# Fitting an antibody to a Rhodospirillales NUDIX hydrolase

How can an antibody cover nonpolar side chains while satisfying the charges beside them? This site on a NUDIX hydrolase from Rhodospirillales poses that problem: its helices mix alanine, leucine and phenylalanine with acidic and basic residues, and adjoining loops offer backbone hydrogen bonds.

Target: MLRPRPVEQSCVVPYRMTETGMEFALITSRNTGRWIVPKGTVEPNMTPAASAAKEALEEAGLLGETGTEPLGEYFYSKFGRVYRVEIYPLLVTRELDDWDEKRFRKREWVGAADALFRITETLVQDAIRLLAETDGHIASPPR

Starting antibody Fv: VH: QVQLVQSGAEVKKPGESVKVSCKASGYTFTFYAIHWVRQAPGQGLEWMGWIILSNGNPQYNEKFKGRVTITADKSTSTAYMELSSLRSEDTAVYYCARGDLIAHYWGQGTTVTVSS VL: DIQMTQSPSSLSASVGDRVTITCKASQNISSFLAWYQQKPGKAPKLLISSASRLQSGVPSRFSGSGSGTDFTLTISSLQPEDFATYFCQQFKTPPFTFGQGTKVEIK

Structure prediction before any mutation:
């Protein structure tokens, strides 16, 4: 059997820089209330980065600049299907007070250590570490 | 401006406990963790543990086998490290550090001397 | 726990020398490694984060490289103020362990 194409997914790690450090925006999942980042299936006519940015707007009310390069990616298998998840940085420039999924999800800004404690997905944790250790420079274009 | 100011030097006898304070200023205390690191005379650095201030959850280096307790008082922006059942080998300088994972900001250190 | 092993434990060097210090992790830590400089009686000072990212205000003669398990701190032309002890630390998994240190002495 030829190797089937994976189901394409993407997510963003929303962050901002403050005078004293970097902060990350996390949201709760709708079903379990676990702390997560905005994520969804990549739409057929969008780039993975653009699709993840759309999820950030809908799920978290966040707008900003996505990176052009993923911070990482991983594959996993579930029920005979292969999934590919790309992780992008989102430098948040605007936070909405009202958004599509506000009544279903909490949104909270936290530092890197707290974000790592709350997030259980290892590859998302690695992206948070990478952003925090570089002060976001890997996510920004060259000066 | 981020600043970490630690309590003063302590002299203790074996079997006693010591509690070192670390008062933080210049940032939102609950957004970050406080690490505790010690250094015996002439020796390297040893990570003791940290506390995540948003939820008060500490994590410890198991090497200390339940002798270390890390706490914080959010109302005073102060973290504490208590080391119990002191031994002469616990003689060291104890540092607190604010970690965005990486310890960018360090306290001045607190010398704890354990002698009979 | 992830063990961090530095080499050498100490070295003697002259001003102007190229100095190389290595740090080896007992398991893959990706790029989640920091380098610190410590002078006697002082708290450690962060030099490099993410294995290779030079901190603000740190001279460009310092550089870091590596990923996975093998990491290097290089001082391209040693200066008098660089005689100190250097530590690596991993930030992948608690406990966030340090290497045992490398003392750089004048000779």

Structures and mutation effects alike are inferred from computer predictions, not measured. Numbering runs sequentially along each chain rather than following an antibody scheme. Each variant is compared with the parent sequence, the best design up to that point.

## Light-chain S50N

What does an amide in place of a hydroxyl do in CDR-L2?

Prediction: S50N is predicted to bind better and joins the parent sequence. Serine hydrogen-bonds to target E133, whereas the longer asparagine rests against target T134. The new packing may outweigh the lost bond.

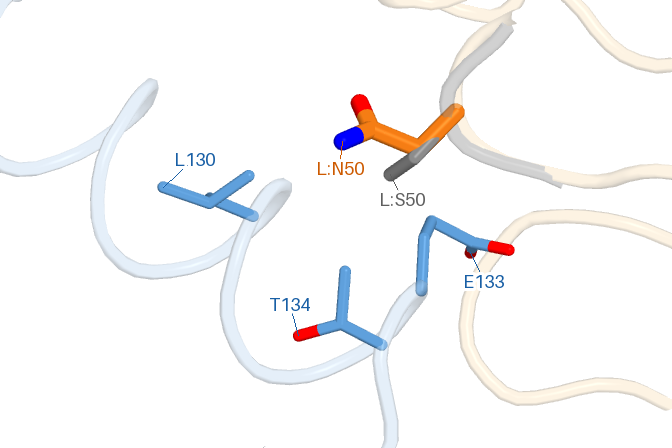
Light-chain S50N, with the old side chain gray, the new one orange, and target L130, E133 and T134 blue. In every panel, a dashed line is a polar contact in that particular model; a bond that most other predictions lack is treated as absent in the text.

## Light-chain S31F and N50S

What if CDR-L1 gains a ring while CDR-L2 regains serine?

Prediction: This pair is predicted to bind far worse and is dropped. Light-chain S31 has no steady target contact to lose, and the variant cannot be placed reliably. Reversing the previous gain probably explains only part of the decline, casting suspicion on the phenylalanine.

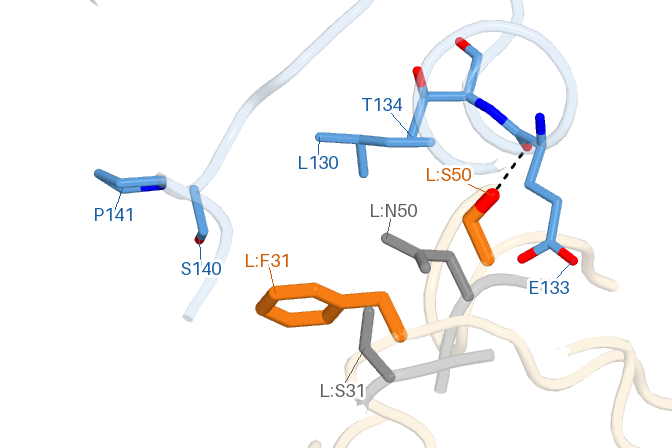
Light-chain N50S and S31F with target L130, E133, T134, S140 and P141.

## Heavy-chain G26S and light-chain N50R

How do serine in CDR-H1 and arginine in CDR-L2 fare?

Prediction: Modelled binding is about the same, so the parent sequence stays. Arginine lies against target L130 and E133 instead of T134, while the serine finds no steady partner. Elsewhere, heavy-chain N55 gains a hydrogen bond to target D114, possibly offsetting packing lost at target T20 and G21.

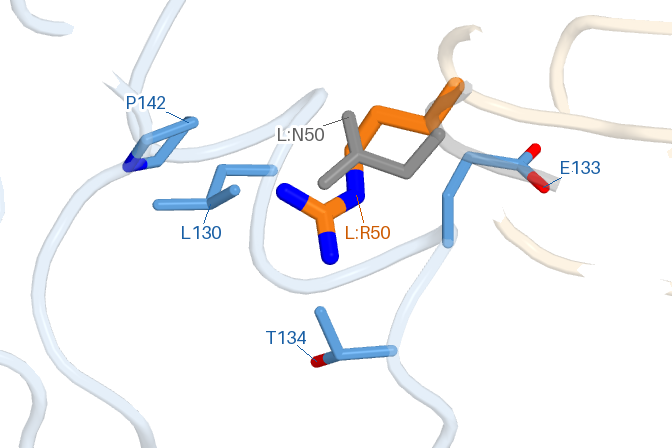
Light-chain N50R with target L130, E133, T134 and P142.

## Heavy-chain Y32K and light-chain K92R

What follows from lysine in CDR-H1 and arginine in CDR-L3?

Prediction: The variant is predicted to bind far better, and both mutations carry forward. Tyrosine packs against target G21 and hydrogen-bonds to its backbone; lysine instead bonds to the target T20 backbone, which heavy-chain R98 releases. Light-chain R92 keeps the salt bridge to target D126, and heavy-chain N55 and L101 gain contacts with target D114 and A113. Neither mutation can be credited alone.

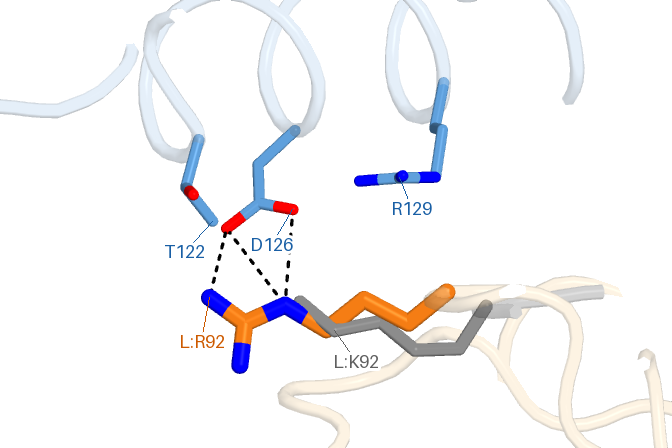
Light-chain K92R with target T122, D126 and R129.

## Heavy-chain F31H

Does a more polar ring matter in CDR-H1?

Prediction: F31H leaves predicted binding essentially unchanged and is not kept. Phenylalanine touches target E23 and G111; histidine hydrogen-bonds to E23 but gives up G111, apparently an even trade.

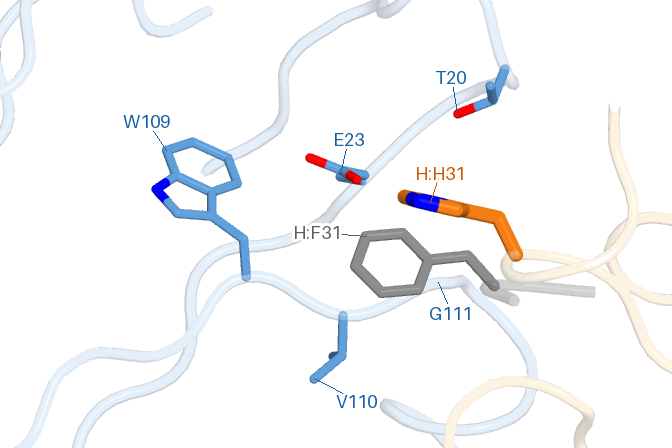
Heavy-chain F31H with target T20, E23 and G111.

## Heavy-chain F31S, L53T and D100E, and light-chain N50G

What happens when all three heavy-chain CDRs change along with CDR-L2?

Prediction: Better binding is predicted, and all four mutations enter the parent sequence. Where aspartate only grazes target A112, the longer glutamate packs against it and hydrogen-bonds to its backbone. Heavy-chain S31 meets target T20 instead of E23 and G111, while position 53 still lacks a steady contact. Beside the new glycine, light-chain S49 gains a hydrogen bond to target E133. Glutamate's reach may help, but the contributions cannot be separated.

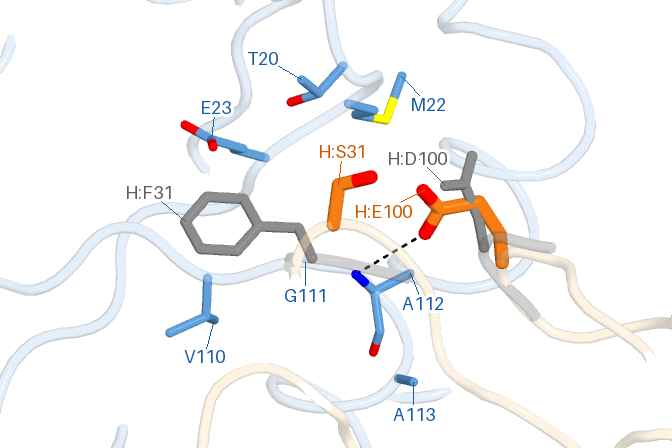
Heavy-chain D100E and F31S with target T20, E23, G111, A112 and A113.

## Light-chain F32Q

How does an amide compare with a ring in CDR-L1?

Prediction: F32Q is predicted to bind far worse and is discarded. Phenylalanine lies against target D126 and R129; with glutamine, no dependable arrangement emerges. The ring probably provides a broad packing surface that a flexible amide cannot.

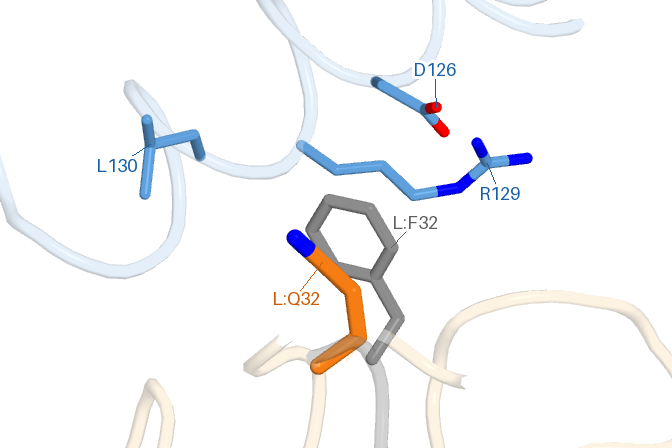
Light-chain F32Q with target D126, R129 and L130.

## Heavy-chain I52F and E100P, and light-chain A51V and R92G

What comes of altering the second and third CDRs of both chains?

Prediction: Computed binding is far worse, and the parent sequence stands. The mutations replace the partners of target A113 and D114 (isoleucine), A112 (glutamate) and D126 (arginine); the alanine has no steady contact. Glycine cannot form a salt bridge and proline restricts the backbone, but the modelled complex is too uncertain to identify a cause.

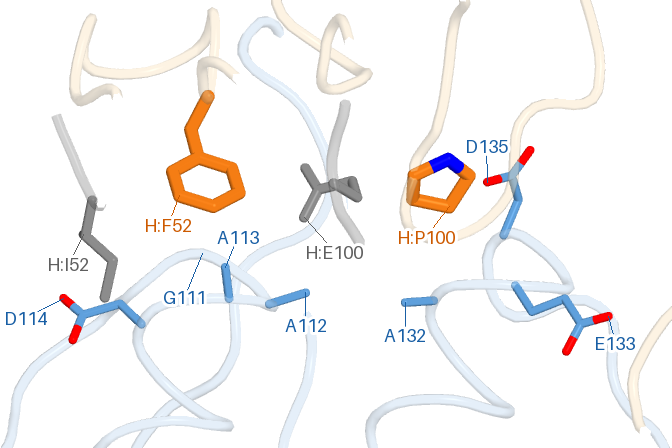
Heavy-chain E100P and I52F with target G111, A112, A113 and D114.

## Light-chain S49G and R92K

What if a framework serine becomes glycine and CDR-L3 returns to lysine?

Prediction: The pair is predicted to bind worse and is set aside. Glycine loses serine's hydrogen bond to target E133, while lysine preserves arginine's contacts with target D126 and R129. The missing bond is the visible suspect, though lysine may also contribute.

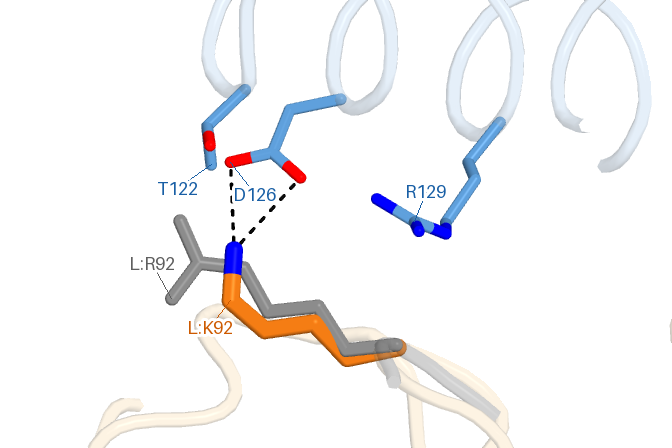
Light-chain R92K with target T122, D126 and R129.

## Heavy-chain W50L

How does a smaller hydrophobic residue fare in CDR-H2?

Prediction: W50L is predicted to bind better and carries forward. Tryptophan contacts target A113, whereas leucine settles against target F117. Light-chain P94 also reaches F117 as heavy-chain N57 leaves it, and heavy-chain E100 picks up A113. Less bulk may let nonpolar groups gather around the target's ring.

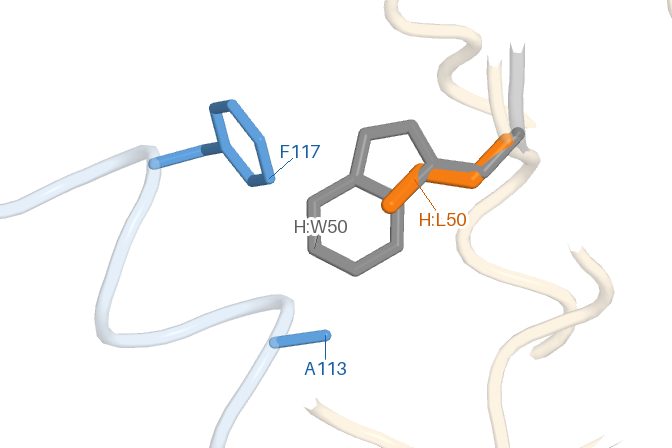
Heavy-chain W50L with target A113 and F117.

## Heavy-chain L50W and light-chain S31F

What does restoring the CDR-H2 tryptophan do alongside phenylalanine in CDR-L1?

Prediction: Far worse binding is expected, so neither is kept. Tryptophan returns from target F117 to A113. Phenylalanine reaches target L130 and P142, but light-chain F91, R92 and P94 all lose packing. The decline exceeds the gain from W50L, again suggesting that S31F carries a cost.

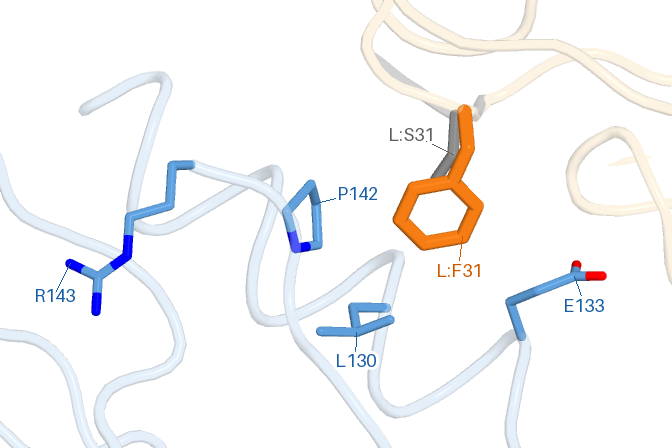
Light-chain S31F with target L130, E133, P142 and R143.

## Light-chain R92E

What does reversing a CDR-L3 charge do?

Prediction: With R92E, the antibody is predicted to bind far worse, so arginine stays. Arginine pairs with target D126 while sitting near the like-charged target R129. Glutamate inverts this, pairing with R129 but facing the negative D126. Each makes a salt bridge, so complementing D126 appears to matter more.

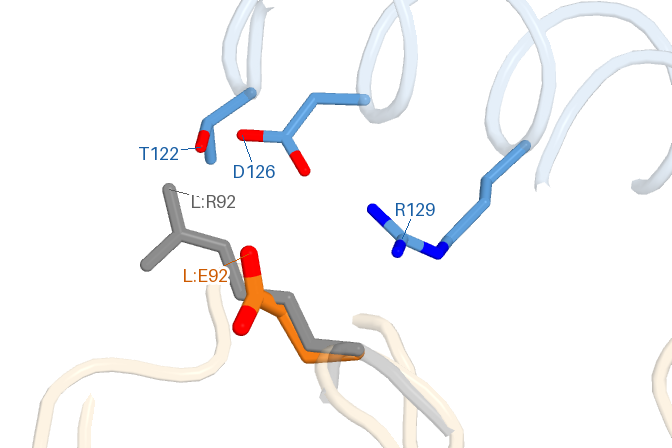
Light-chain R92E with target T122, D126 and R129.

## Light-chain R53Y

How does tyrosine compare with arginine in CDR-L2?

Prediction: R53Y is predicted to bind about equally well and is not adopted. A hydrogen bond to the backbone of target E133 gives way to packing against target T134, suggesting that this position does not require a positive charge.

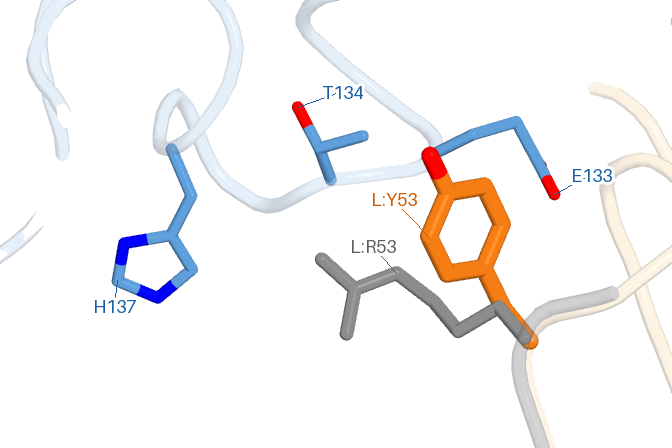
Light-chain R53Y with target E133, T134 and H137.

## Heavy-chain S31A and light-chain F32Y, F91Y and P94L

What if CDR-H1 loses a hydroxyl, rings in CDR-L1 and CDR-L3 each gain one, and leucine replaces a CDR-L3 proline?

Prediction: The variant is predicted to bind far worse and is dropped. Alanine and leucine maintain contact with target T20 and F117. Light-chain Y32 hydrogen-bonds to the target D126 backbone and Y91 to target E133, but light-chain S49, G50 and R53 lose their bonds to E133. The new bonds may not repay the disrupted network.

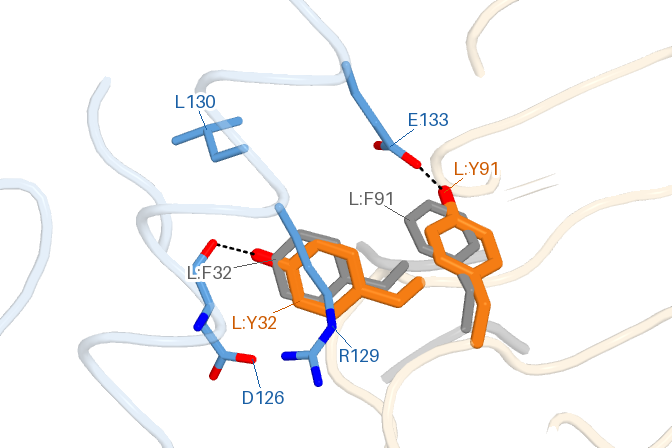
Light-chain F32Y and F91Y with target D126, R129, L130 and E133.

## Heavy-chain T28L, K32R and N55G, and light-chain F32Y

How does that CDR-L1 tyrosine fare with changes in CDR-H1 and CDR-H2?

Prediction: Modelled binding is far worse, leaving the parent sequence unchanged. Leucine adds packing on target T20, arginine keeps the bond to its backbone, and tyrosine again bonds to target D126. Glycine loses only glancing contacts, and heavy-chain E100 leaves target G111. These modest shifts do not explain so large a decline.

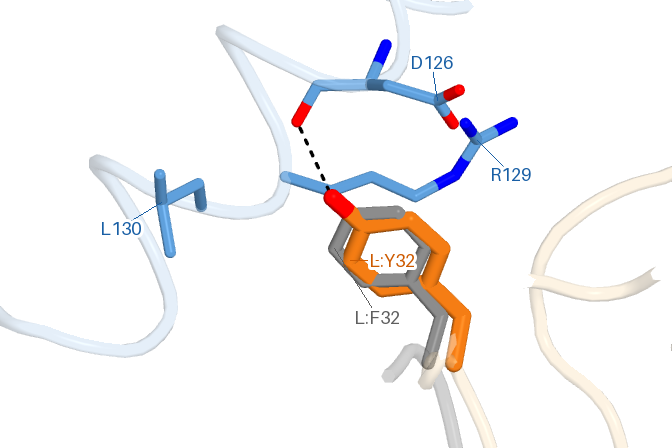
Light-chain F32Y with target D126, R129 and L130.

## The resulting design

The best design is the variant that introduces heavy-chain W50L, and it is predicted to bind far better than the start. It also carries heavy-chain F31S, Y32K, L53T and D100E, and light-chain S50G and K92R.

Final Fv: VH: QVQLVQSGAEVKKPGESVKVSCKASGYTFTSKAIHWVRQAPGQGLEWMGLIITSNGNPQYNEKFKGRVTITADKSTSTAYMELSSLRSEDTAVYYCARGELIAHYWGQGTTVTVSS VL: DIQMTQSPSSLSASVGDRVTITCKASQNISSFLAWYQQKPGKAPKLLISGASRLQSGVPSRFSGSGSGTDFTLTISSLQPEDFATYFCQQFRTPPFTFGQGTKVEIK

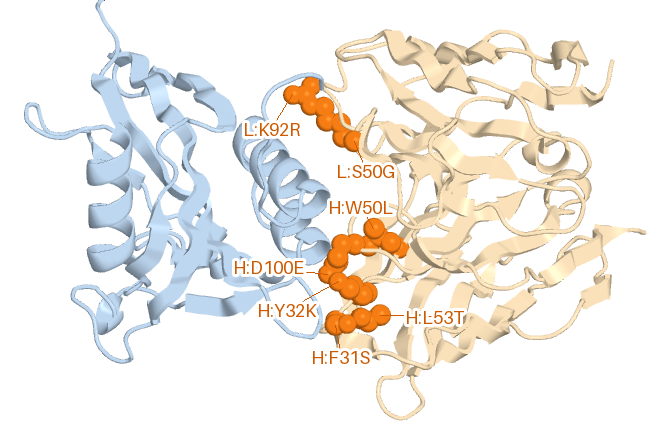
The final complex, with the target pale blue, the antibody pale orange, and side chains that differ from the start as orange spheres.

## What this target wants

On the light chain, the predictions favor phenylalanine at 32 against target D126 and R129, and a positive residue at 92, possibly best arginine, paired with D126. They also appear to favor keeping the hydrogen bonds from light-chain S49 and G50 to target E133.

On the heavy chain, they favor leucine over tryptophan at 50, beside target F117. Lysine at 32 and glutamate at 100 reach the target backbone at T20 and around A112 and A113, though their support comes only from combined mutations.

The predictions argue against glutamine at light-chain 32 and glutamate at light-chain 92. Light-chain S31F and F32Y also merit caution: neither is tried alone, but every variant containing either is predicted to bind far worse, even when it adds contacts.